The target is a helix-hairpin-helix domain-containing protein from an Ignavibacteria bacterium.

Target sequence: MAASEDSLKSLKVIPAEDTNTELVFEVIDINTASKEQLTGLPGVGESTAEKIISYRNNNKFRKAEDIMNVKGIGKKKFGKMKNFIKTE

The starting binder is an antibody Fv: VH: EVQLQQSGTVLARPGTSVKMSCKASGYTFTSHFMHWVKQRPGQGLEWIGSINPKTGKANYKQKFKGKAKLTAVTSASTAYMEVNSLTNEDSAVYYCTRGLVGPVLAYWGQGTLVTVSA VL: DIQMTQTTSSLSASLGDRVTIGCRASQDINGLVNWYQQKPDGAVRLLIYYENRLQSGVPSRFSGSGSGTHFSLTISNLEQEDIGTYFCHQAVKFLTTFGSGTKLEIK

In silico complex, binder last:
């Protein structure tokens, strides 16, 4: 009972790479998300959302990091969006 | 158009409970989490918790665990929050709010004022 | 715990002024900051999300910027309807923390 919640806040998100944590809000599947959902991601406008969709028509995203295979999505953009996306 | 219509003002006595509602329209109710936010008079906004209306599972900020209870009735497109064991500290405006994507709280109800007095 | 600090609790300005409201995060939030307006009647709306992205229906005189852990909301041509309290909000996955708010009054 006592405990862990007092811990301030768990520390920081354990990025652990693509480890998801408690679902306080919905996370979108980048293999199936609509263009509208994709444009709600940080760093993704309509042009980038179209590139994501075009990429996935020929290549399944197997892990969240694979979104960086899309032109225009590098480490900075992935870092901003990683907690909002999943592949399954 | 997304709309969140909240129930009316409540005047309550200490030690009782209040259950307030947030009726959603203009979108598929089960497709988005509903969030609840508290604001005491003259103070800022404080997140209480969220509920996934599809599964009925809720998450709470630690200080509200056991104090607030979030539920949803999908057939009525309505989310509810019950606050128990009321004290003066529970006197506040309570908002329901729905995200745009993730934690971006784009749509807000008008708020429910709860006043707790002896 | 990510703390969002709004040092200025209230601010007065004249119609037509350029007003800047600041917010500082206690740690790097990767630009994931949102801004909300609360009108005097209590109504809340989203203005800016992800630092500088304007919400639909919000006038273009509102803008956001940031550098490091410091973020700003700017109103470029203050109008009477802009009276209210402005809150910053960090959008990191686990923490939904609001700043304490900055009340804007018009003289």
């Amino acid at each position: 009972m006592a405990a862990s919640e007092d811990s301030l806040k768990s520390l920081k998100v354990i990025p652990a790479e693509d480890t998801n944590t408690e679902l306080v809000f919905e996370v979108i599947d980048i293999n199936t998300a609509s263009k509208e959902q994709l444009t709600g991601l940080p760093g993704v406008g309509e042009s980038t959302a179209e590139k994501i969709i075009s990429y996935r028509n020929n290549n399944k995203f197997r892990k969240a990091e694979d979104i960086m295979n899309v032109k225009g999505i590098g480490k900075k953009k992935f870092g901003k969006m990683k907690n909002f996306i999943k592949t399954e | 158009e997304v709309q969140l219509q909240q129930s009316g003002t409540v005047l309550a006595r200490p030690g009782t409970s209040v259950k307030m509602s947030c009726k959603a329209s203009g979108y598929t109710f089960t497709s988005h989490f509903m969030h609840w936010v508290k604001q005491r008079p003259g103070q800022g906004l404080e997140w209480i918790g969220s509920i996934n209306p599809k599964t009925g599972k809720a998450n709470y900020k630690q200080k509200f665990k056991g104090k607030a209870k979030l539920t949803a009735v999908t057939s009525a497109s309505t989310a509810y929050m019950e606050v128990n064991s009321l004290t003066n500290e529970d006197s506040a405006v309570y908002y329901c709010t729905r995200g745009l994507v993730g934690p971006v709280l784009a749509y807000w109800g008008q708020g429910t004022l709860v006043t707790v007095s002896a | 715990d990510i703390q969002m600090t709004q040092t200025t609790s209230s601010l007065s300005a004249s119609l037509g002024d350029r007003v800047t409201i600041g917010c500082r995060a206690s740690q790097d939030i990767n630009g994931l900051v949102n801004w909300y307006q609360q009108k005097p009647d209590g109504a809340v709306r989203l203005l800016i999300y992800y630092e500088n992205r304007l919400q639909s229906g919000v006038p273009s005189r509102f803008s956001g910027s940031g550098s490091g852990t410091h973020f700003s909301l700017t109103i470029s041509n203050l109008e009477q309807e802009d009276i209210g309290t402005y809150f910053c909000h960090q959008a990191v996955k686990f923490l939904t923390t609001f700043g304490s708010g900055t009340k804007l009054e018009i003289k």

The site spans a loop around target Leu23 to Glu26, the turn from Thr39 to Val44, and a helix carrying Lys80 and Phe84. Numbering is sequential along each chain. Binder residues are marked VH or VL; all others belong to the target.

The structures and binding effects here are a prediction model's plausible guesses, not measurements. Each design mutates the incumbent, the best so far, and its mutations carry forward only if it takes over.

## Design 1

What do VH F33I, VH G102D and VL N30G do?

Prediction: The design scores far below the start, with no reliable pose. It gives up the VH Phe33 ring (CDR-H1), which lies along Leu23 to Glu26, and puts an acid near Glu26, where repulsion is possible.

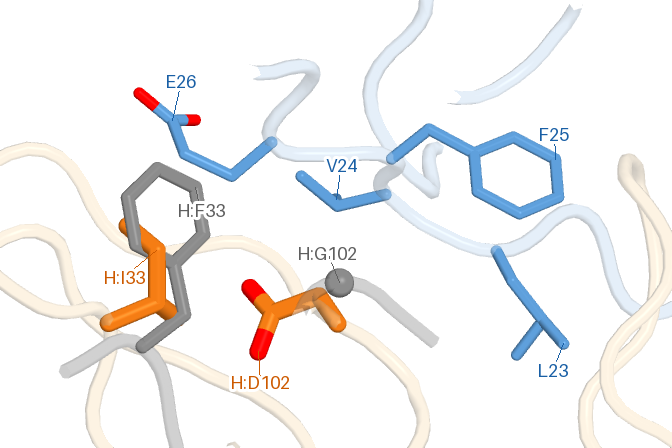
VH F33I and G102D near Leu23 to Glu26, with old side chains gray, new ones orange and target residues blue. Only one of the repeated predictions is pictured each time, with dashes for its possible hydrogen bonds; some don't hold up in repeat predictions, and the text doesn't count them.

## Design 2

How do VH P103Q and VL K93S fare?

Prediction: Computed binding goes up, making this the incumbent. VH Gln103 (CDR-H3) keeps proline's contact with Phe25 but leaves Phe84, while VL Ser93 (CDR-L3) only grazes Phe25. The pose shifts, adding a salt bridge from VH Arg98 to Glu36 and a hydrogen bond from the VH Ser31 backbone to Gln37, which may explain the gain.

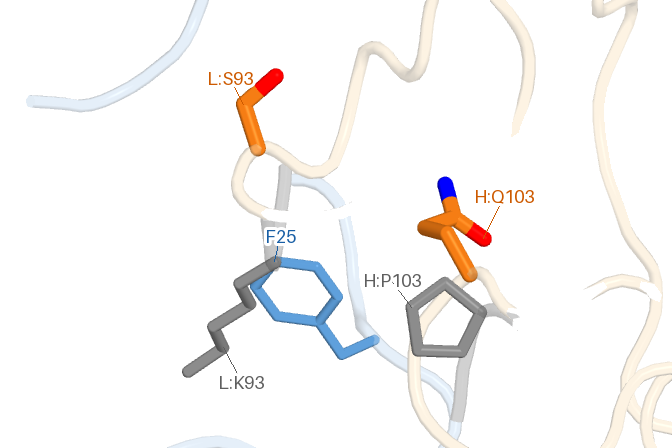
VL K93S and VH P103Q beside Phe25, old binder overlaid on the new pose.

## Design 3

What follows from VH F33P, VH R98S and VL S93I?

Prediction: Binding is expected to be much weaker, and the pose is uncertain. Serine cannot make the Glu36 salt bridge, and proline lacks the backbone NH with which VH Phe33 probably bonds to Glu26.

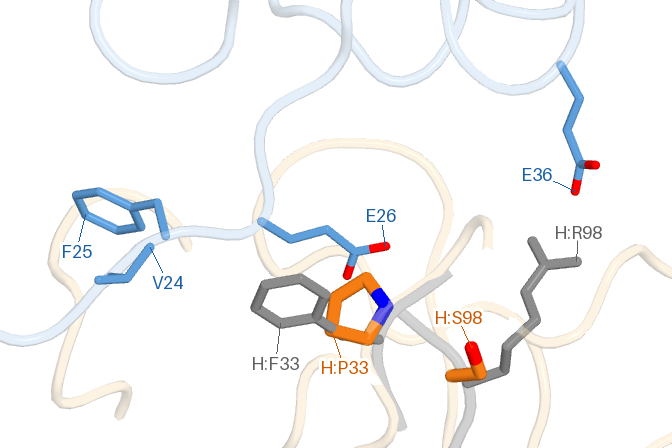
VH F33P and R98S on the earlier pose, near Phe25, Glu26 and Glu36.

## Design 4

And VL N30Y with VL Y50M?

Prediction: The pair is predicted to diminish binding greatly. VL Met50 (CDR-L2) retains Pro42 but loses tyrosine's packing on Gly40 and Leu41 and its hydrogen bond to the Gly40 backbone. In the shifted pose, VL residue 30 (CDR-L1) trades Lys80 for Leu11.

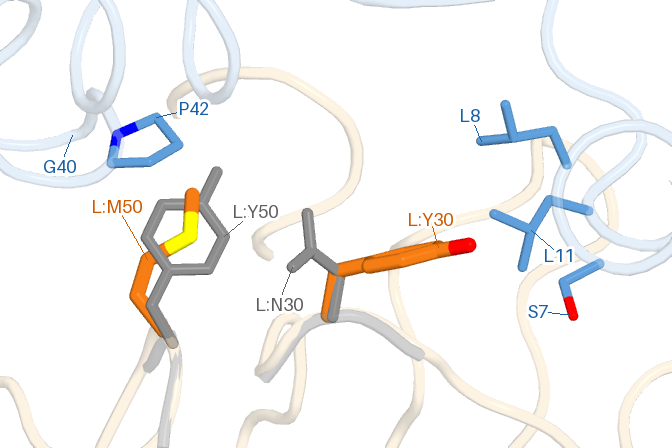
VL Y50M and N30Y with Leu11, Gly40 and Pro42, old binder overlaid.

## Design 5

What about VH S31K, L100I and G102S?

Prediction: Computed binding goes down sharply. VH Lys31 loses the bond to Gln37, while VH Ile100 packs on Glu36 and Gly40 as leucine does. VH Ser102 reaches Phe84, but VH Gln103 leaves Phe25, perhaps because the added side chain disturbs CDR-H3.

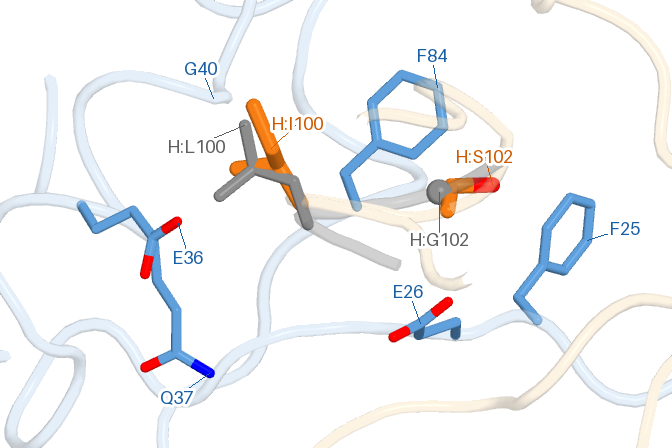
VH L100I and G102S among Glu26, Glu36, Gly40 and Phe84.

## Design 6

How do VH V101T, VL L32W and VL V92L compare?

Prediction: They score far below the incumbent, without a dependable pose. Threonine brings a hydroxyl to where VH Val101 meets hydrophobic Ile28 and Phe84. Tryptophan may also crowd the spot VL Leu32 fills against Pro42 and Phe84.

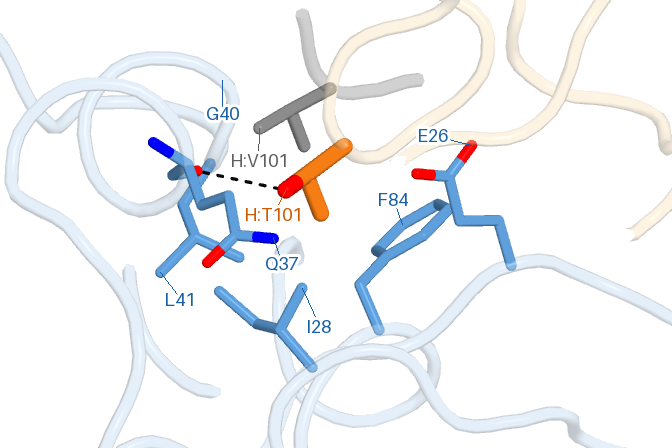
VH V101T near Ile28, Gly40 and Phe84.

## Design 7

What happens with VH G102N and VL N30W?

Prediction: Predicted binding is far weaker. Both new residues add hydrogen bonding, VH Asn102 with Glu26 and VL Trp30 with Lys80. However, the links to Gln37 and Glu36 vanish, as does VH Gln103's packing on Phe25, and these losses may outweigh the gains.

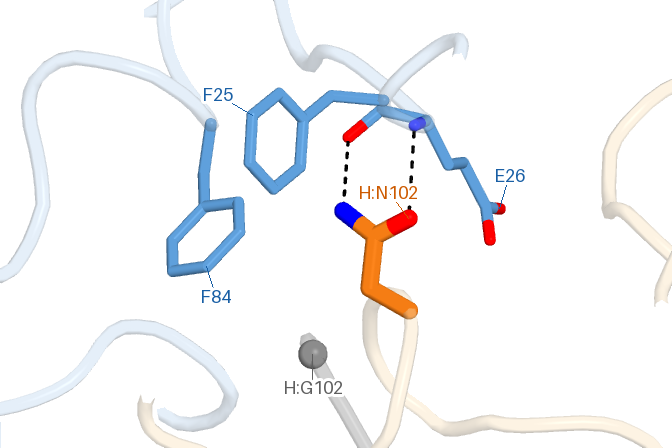
VH G102N beside Phe25, Glu26 and Phe84.

## Design 8

Where do VH G102F and VL Y50A lead?

Prediction: Computed binding drops steeply, and no trustworthy pose emerges. A ring may not fit where VH Gly102 bonds backbone to backbone with Glu26, and alanine cannot cover Gly40 to Pro42 as VL Tyr50 does.

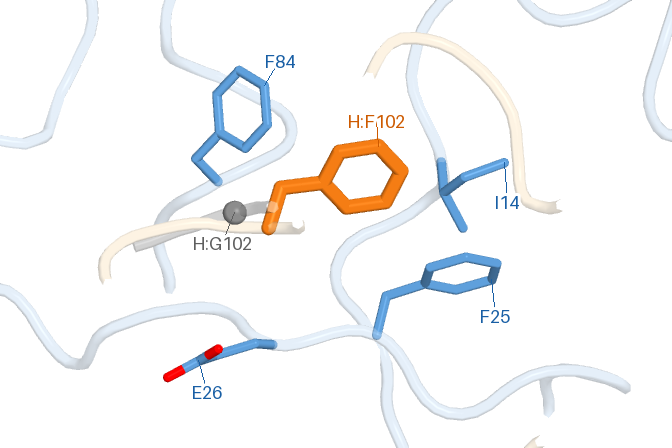
VH G102F near Phe25, Glu26 and Phe84.

## Design 9

What comes of VH F33R, VH K57F and VL F94M?

Prediction: This design scores far below the incumbent. VH Arg33 keeps the Glu26 backbone bond but swaps Phe25 for Val24, and VL Met94 holds Leu23 while releasing Val24 and Phe25. A new contact from VH Phe57 (CDR-H2) to Val13 apparently cannot compensate.

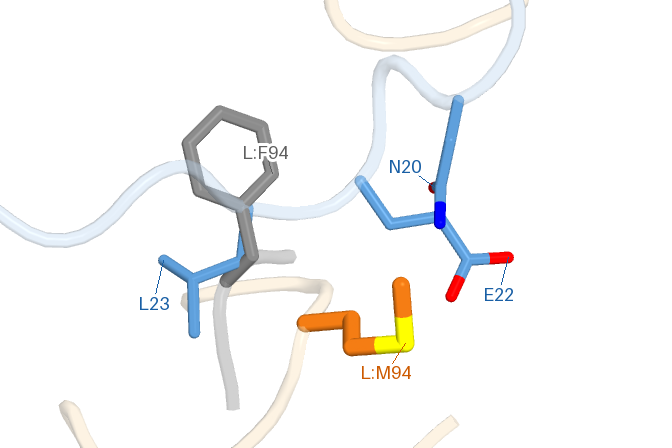
VL F94M near Asn20, Glu22 and Leu23, old binder overlaid.

## Design 10

What do VH L100T and VL N52S bring?

Prediction: They are predicted to boost binding, and this becomes the incumbent. The smaller VH Thr100 leaves Glu36 and Gly40 and brushes Glu26; VL residue 52 has no lasting contact either way. The pose shifts, dropping the Glu36 and Gln37 links, but VH His32 now packs and hydrogen-bonds with Glu26, and VH Asn59 bonds to the Leu23 backbone. A closer hold on this loop may be the benefit.

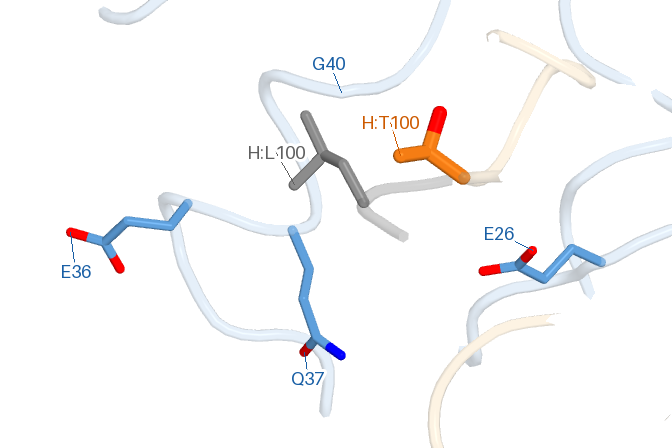
VH L100T with Glu26, Glu36, Gln37 and Gly40.

## Design 11

How about VH K57R, VL L32K and VL S93Y?

Prediction: Predicted binding is much weaker, with the pose unresolved. Lysine puts a charge where VL Leu32 meets nonpolar Pro42 and Phe84, a plausible cost. The other two positions only skim Leu23 and Phe25 beforehand.

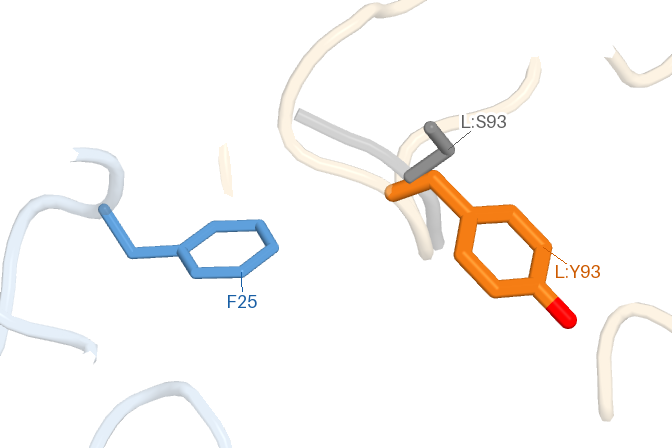
VL S93Y on the earlier pose, beside Phe25.

## Design 12

What is the effect of VH F33V and VL Y50F?

Prediction: Computed binding goes down a long way. VH Val33 still contacts Phe25 and Glu26 and adds Val24 as the pose shifts. VL Phe50 stays on Leu41 and Pro42 but, lacking a hydroxyl, loses the Gly40 bond, which may matter.

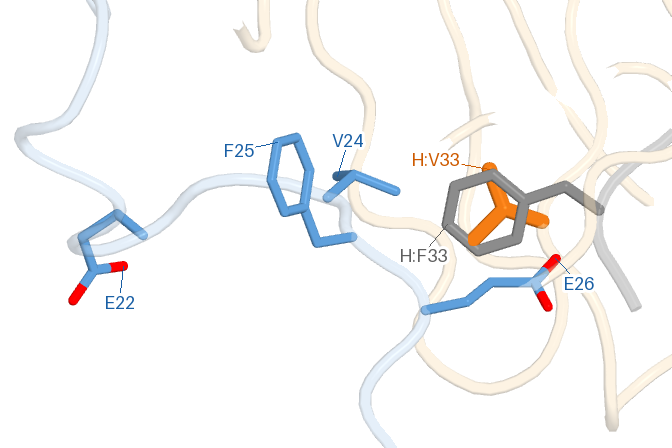
VH F33V along Val24, Phe25 and Glu26.

## Design 13

And VH G102A with VL L32F and R53I?

Prediction: The trio scores far below the incumbent. VH Ala102 packs on Phe84 and VL Phe32 adds Lys80, but isoleucine cannot reproduce the hydrogen bonds from VL Arg53 to the Thr39 and Leu41 backbone. The shifted pose also parts VH His32 from Glu26.

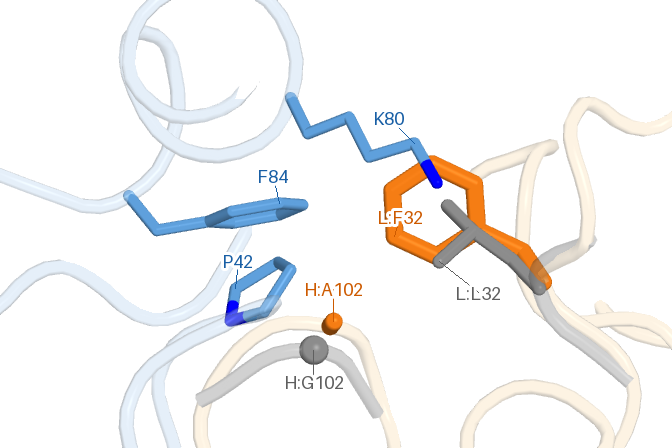
VL L32F and VH G102A with Pro42, Lys80 and Phe84, old binder overlaid.

## Design 14

What do VH V104K and VL F94S change?

Prediction: Predicted binding is about level, so the incumbent stays. VH Lys104 bonds to the Gly40 backbone, where valine makes no stable contact. VL Ser94 keeps Phe25 but releases Val24, which VH Phe33 picks up in a shifted pose. Gains and losses seem to cancel.

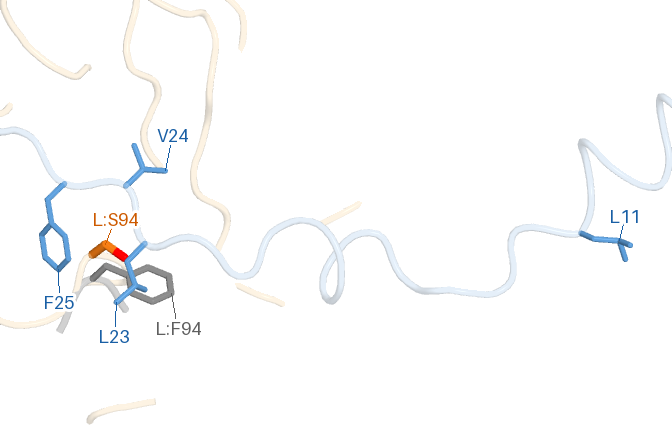
VL F94S near Leu23, Val24 and Phe25.

## Design 15

How does VL L32W fare with VL L95M?

Prediction: Together they are predicted to diminish binding severely. VL Trp32 meets Pro42 and Phe84 just as leucine does, and VL Met95 gains Leu23. Yet the pose moves and VL Arg53 loses its Leu41 bond, possibly a consequence of the extra bulk.

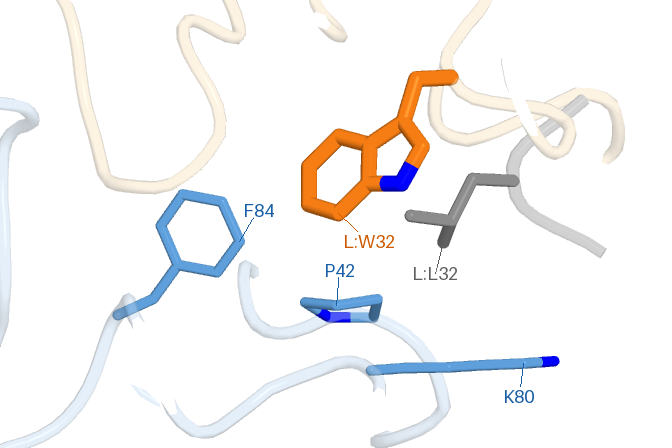
VL L32W against Pro42, Lys80 and Phe84.

## Design 16

What results from VH F33T and G102A?

Prediction: Predicted binding is far weaker. VH Thr33 still touches Glu26 but loses both Phe25 and the backbone bond. Although VH Ala102 packs on Phe84, the pose shifts and VH His32 leaves Glu26, suggesting a looser hold on the target's loop.

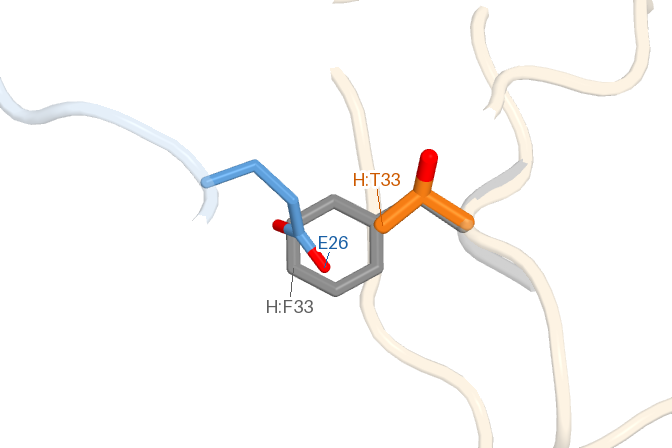
VH F33T beside Glu26, old binder overlaid.

## Design 17

What about VH K57F, VH V101M and VL R53F?

Prediction: The design scores far below the incumbent and has no credible pose. Phenylalanine cannot supply VL Arg53's hydrogen bonds, and methionine may be too long for valine's place among Ile28, Gly40 and Phe84.

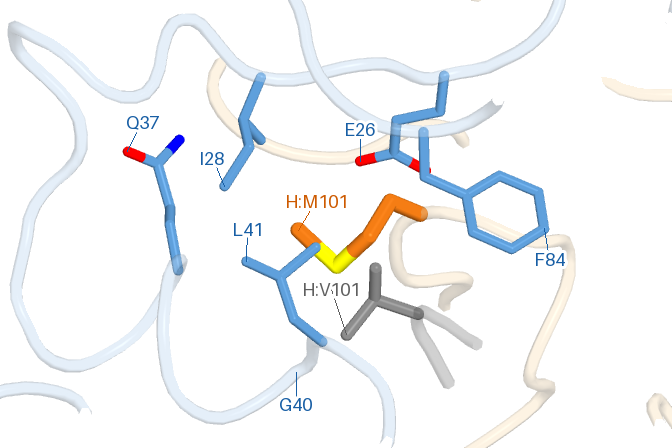
VH V101M near Ile28, Gly40 and Phe84.

## Design 18

What happens with VH V104K, VL N30L and VL F94S?

Prediction: Computed binding goes up, and this design takes over. As in design 14, VH Lys104 bonds to Gly40 and VL Ser94 touches Phe25. The only sequence difference is VL N30L, which therefore earns the credit in this background. Where asparagine grazes Gly79 and Lys80, leucine packs on Lys80, probably along its nonpolar stem.

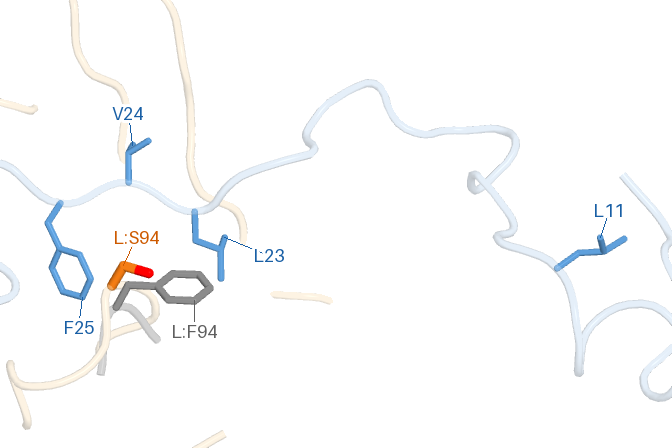
VL F94S with Leu11, Leu23, Val24 and Phe25.

## What the predictions favor

Design 18 is the best overall, scoring far above the start with a confidently modelled interface. It carries VH L100T, P103Q and V104K, and VL N30L, N52S, K93S and F94S.

Final sequences: VH: EVQLQQSGTVLARPGTSVKMSCKASGYTFTSHFMHWVKQRPGQGLEWIGSINPKTGKANYKQKFKGKAKLTAVTSASTAYMEVNSLTNEDSAVYYCTRGTVGQKLAYWGQGTLVTVSA VL: DIQMTQTTSSLSASLGDRVTIGCRASQDILGLVNWYQQKPDGAVRLLIYYESRLQSGVPSRFSGSGSGTHFSLTISNLEQEDIGTYFCHQAVSSLTTFGSGTKLEIK

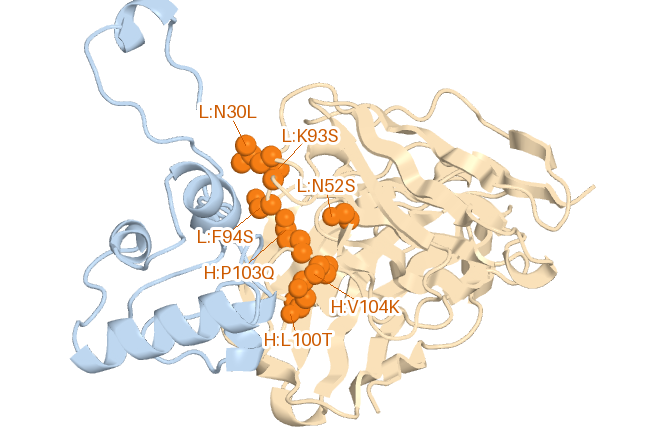
The final complex, target pale blue and binder pale orange, with side chains that differ from the start as orange spheres.

Because mutations come in groups, most preferences are inferred. Along the target's loop, the predictions favor an aromatic VH Phe33 over Val24 to Glu26, with VH His32, Asn59 and Thr100 supplying hydrogen bonds. Phe25 accepts polar neighbors at VH 103 and VL 94.

The patch formed by Ile28, Pro42 and Phe84 suits modest hydrophobic side chains, VH Val101 and VL Leu32, and nearby Lys80 suits leucine at VL 30. The backbone from Thr39 to Leu41 calls for hydrogen-bond donors: VL Tyr50 and Arg53, with room for VH Lys104.

The predictions argue against any side chain at VH 102, bulk or charge at VL 32, losing the ring at VH 33, and removing the donors at VL 50 and 53. Every design making one of these changes scores far below its incumbent, even when it gains new contacts.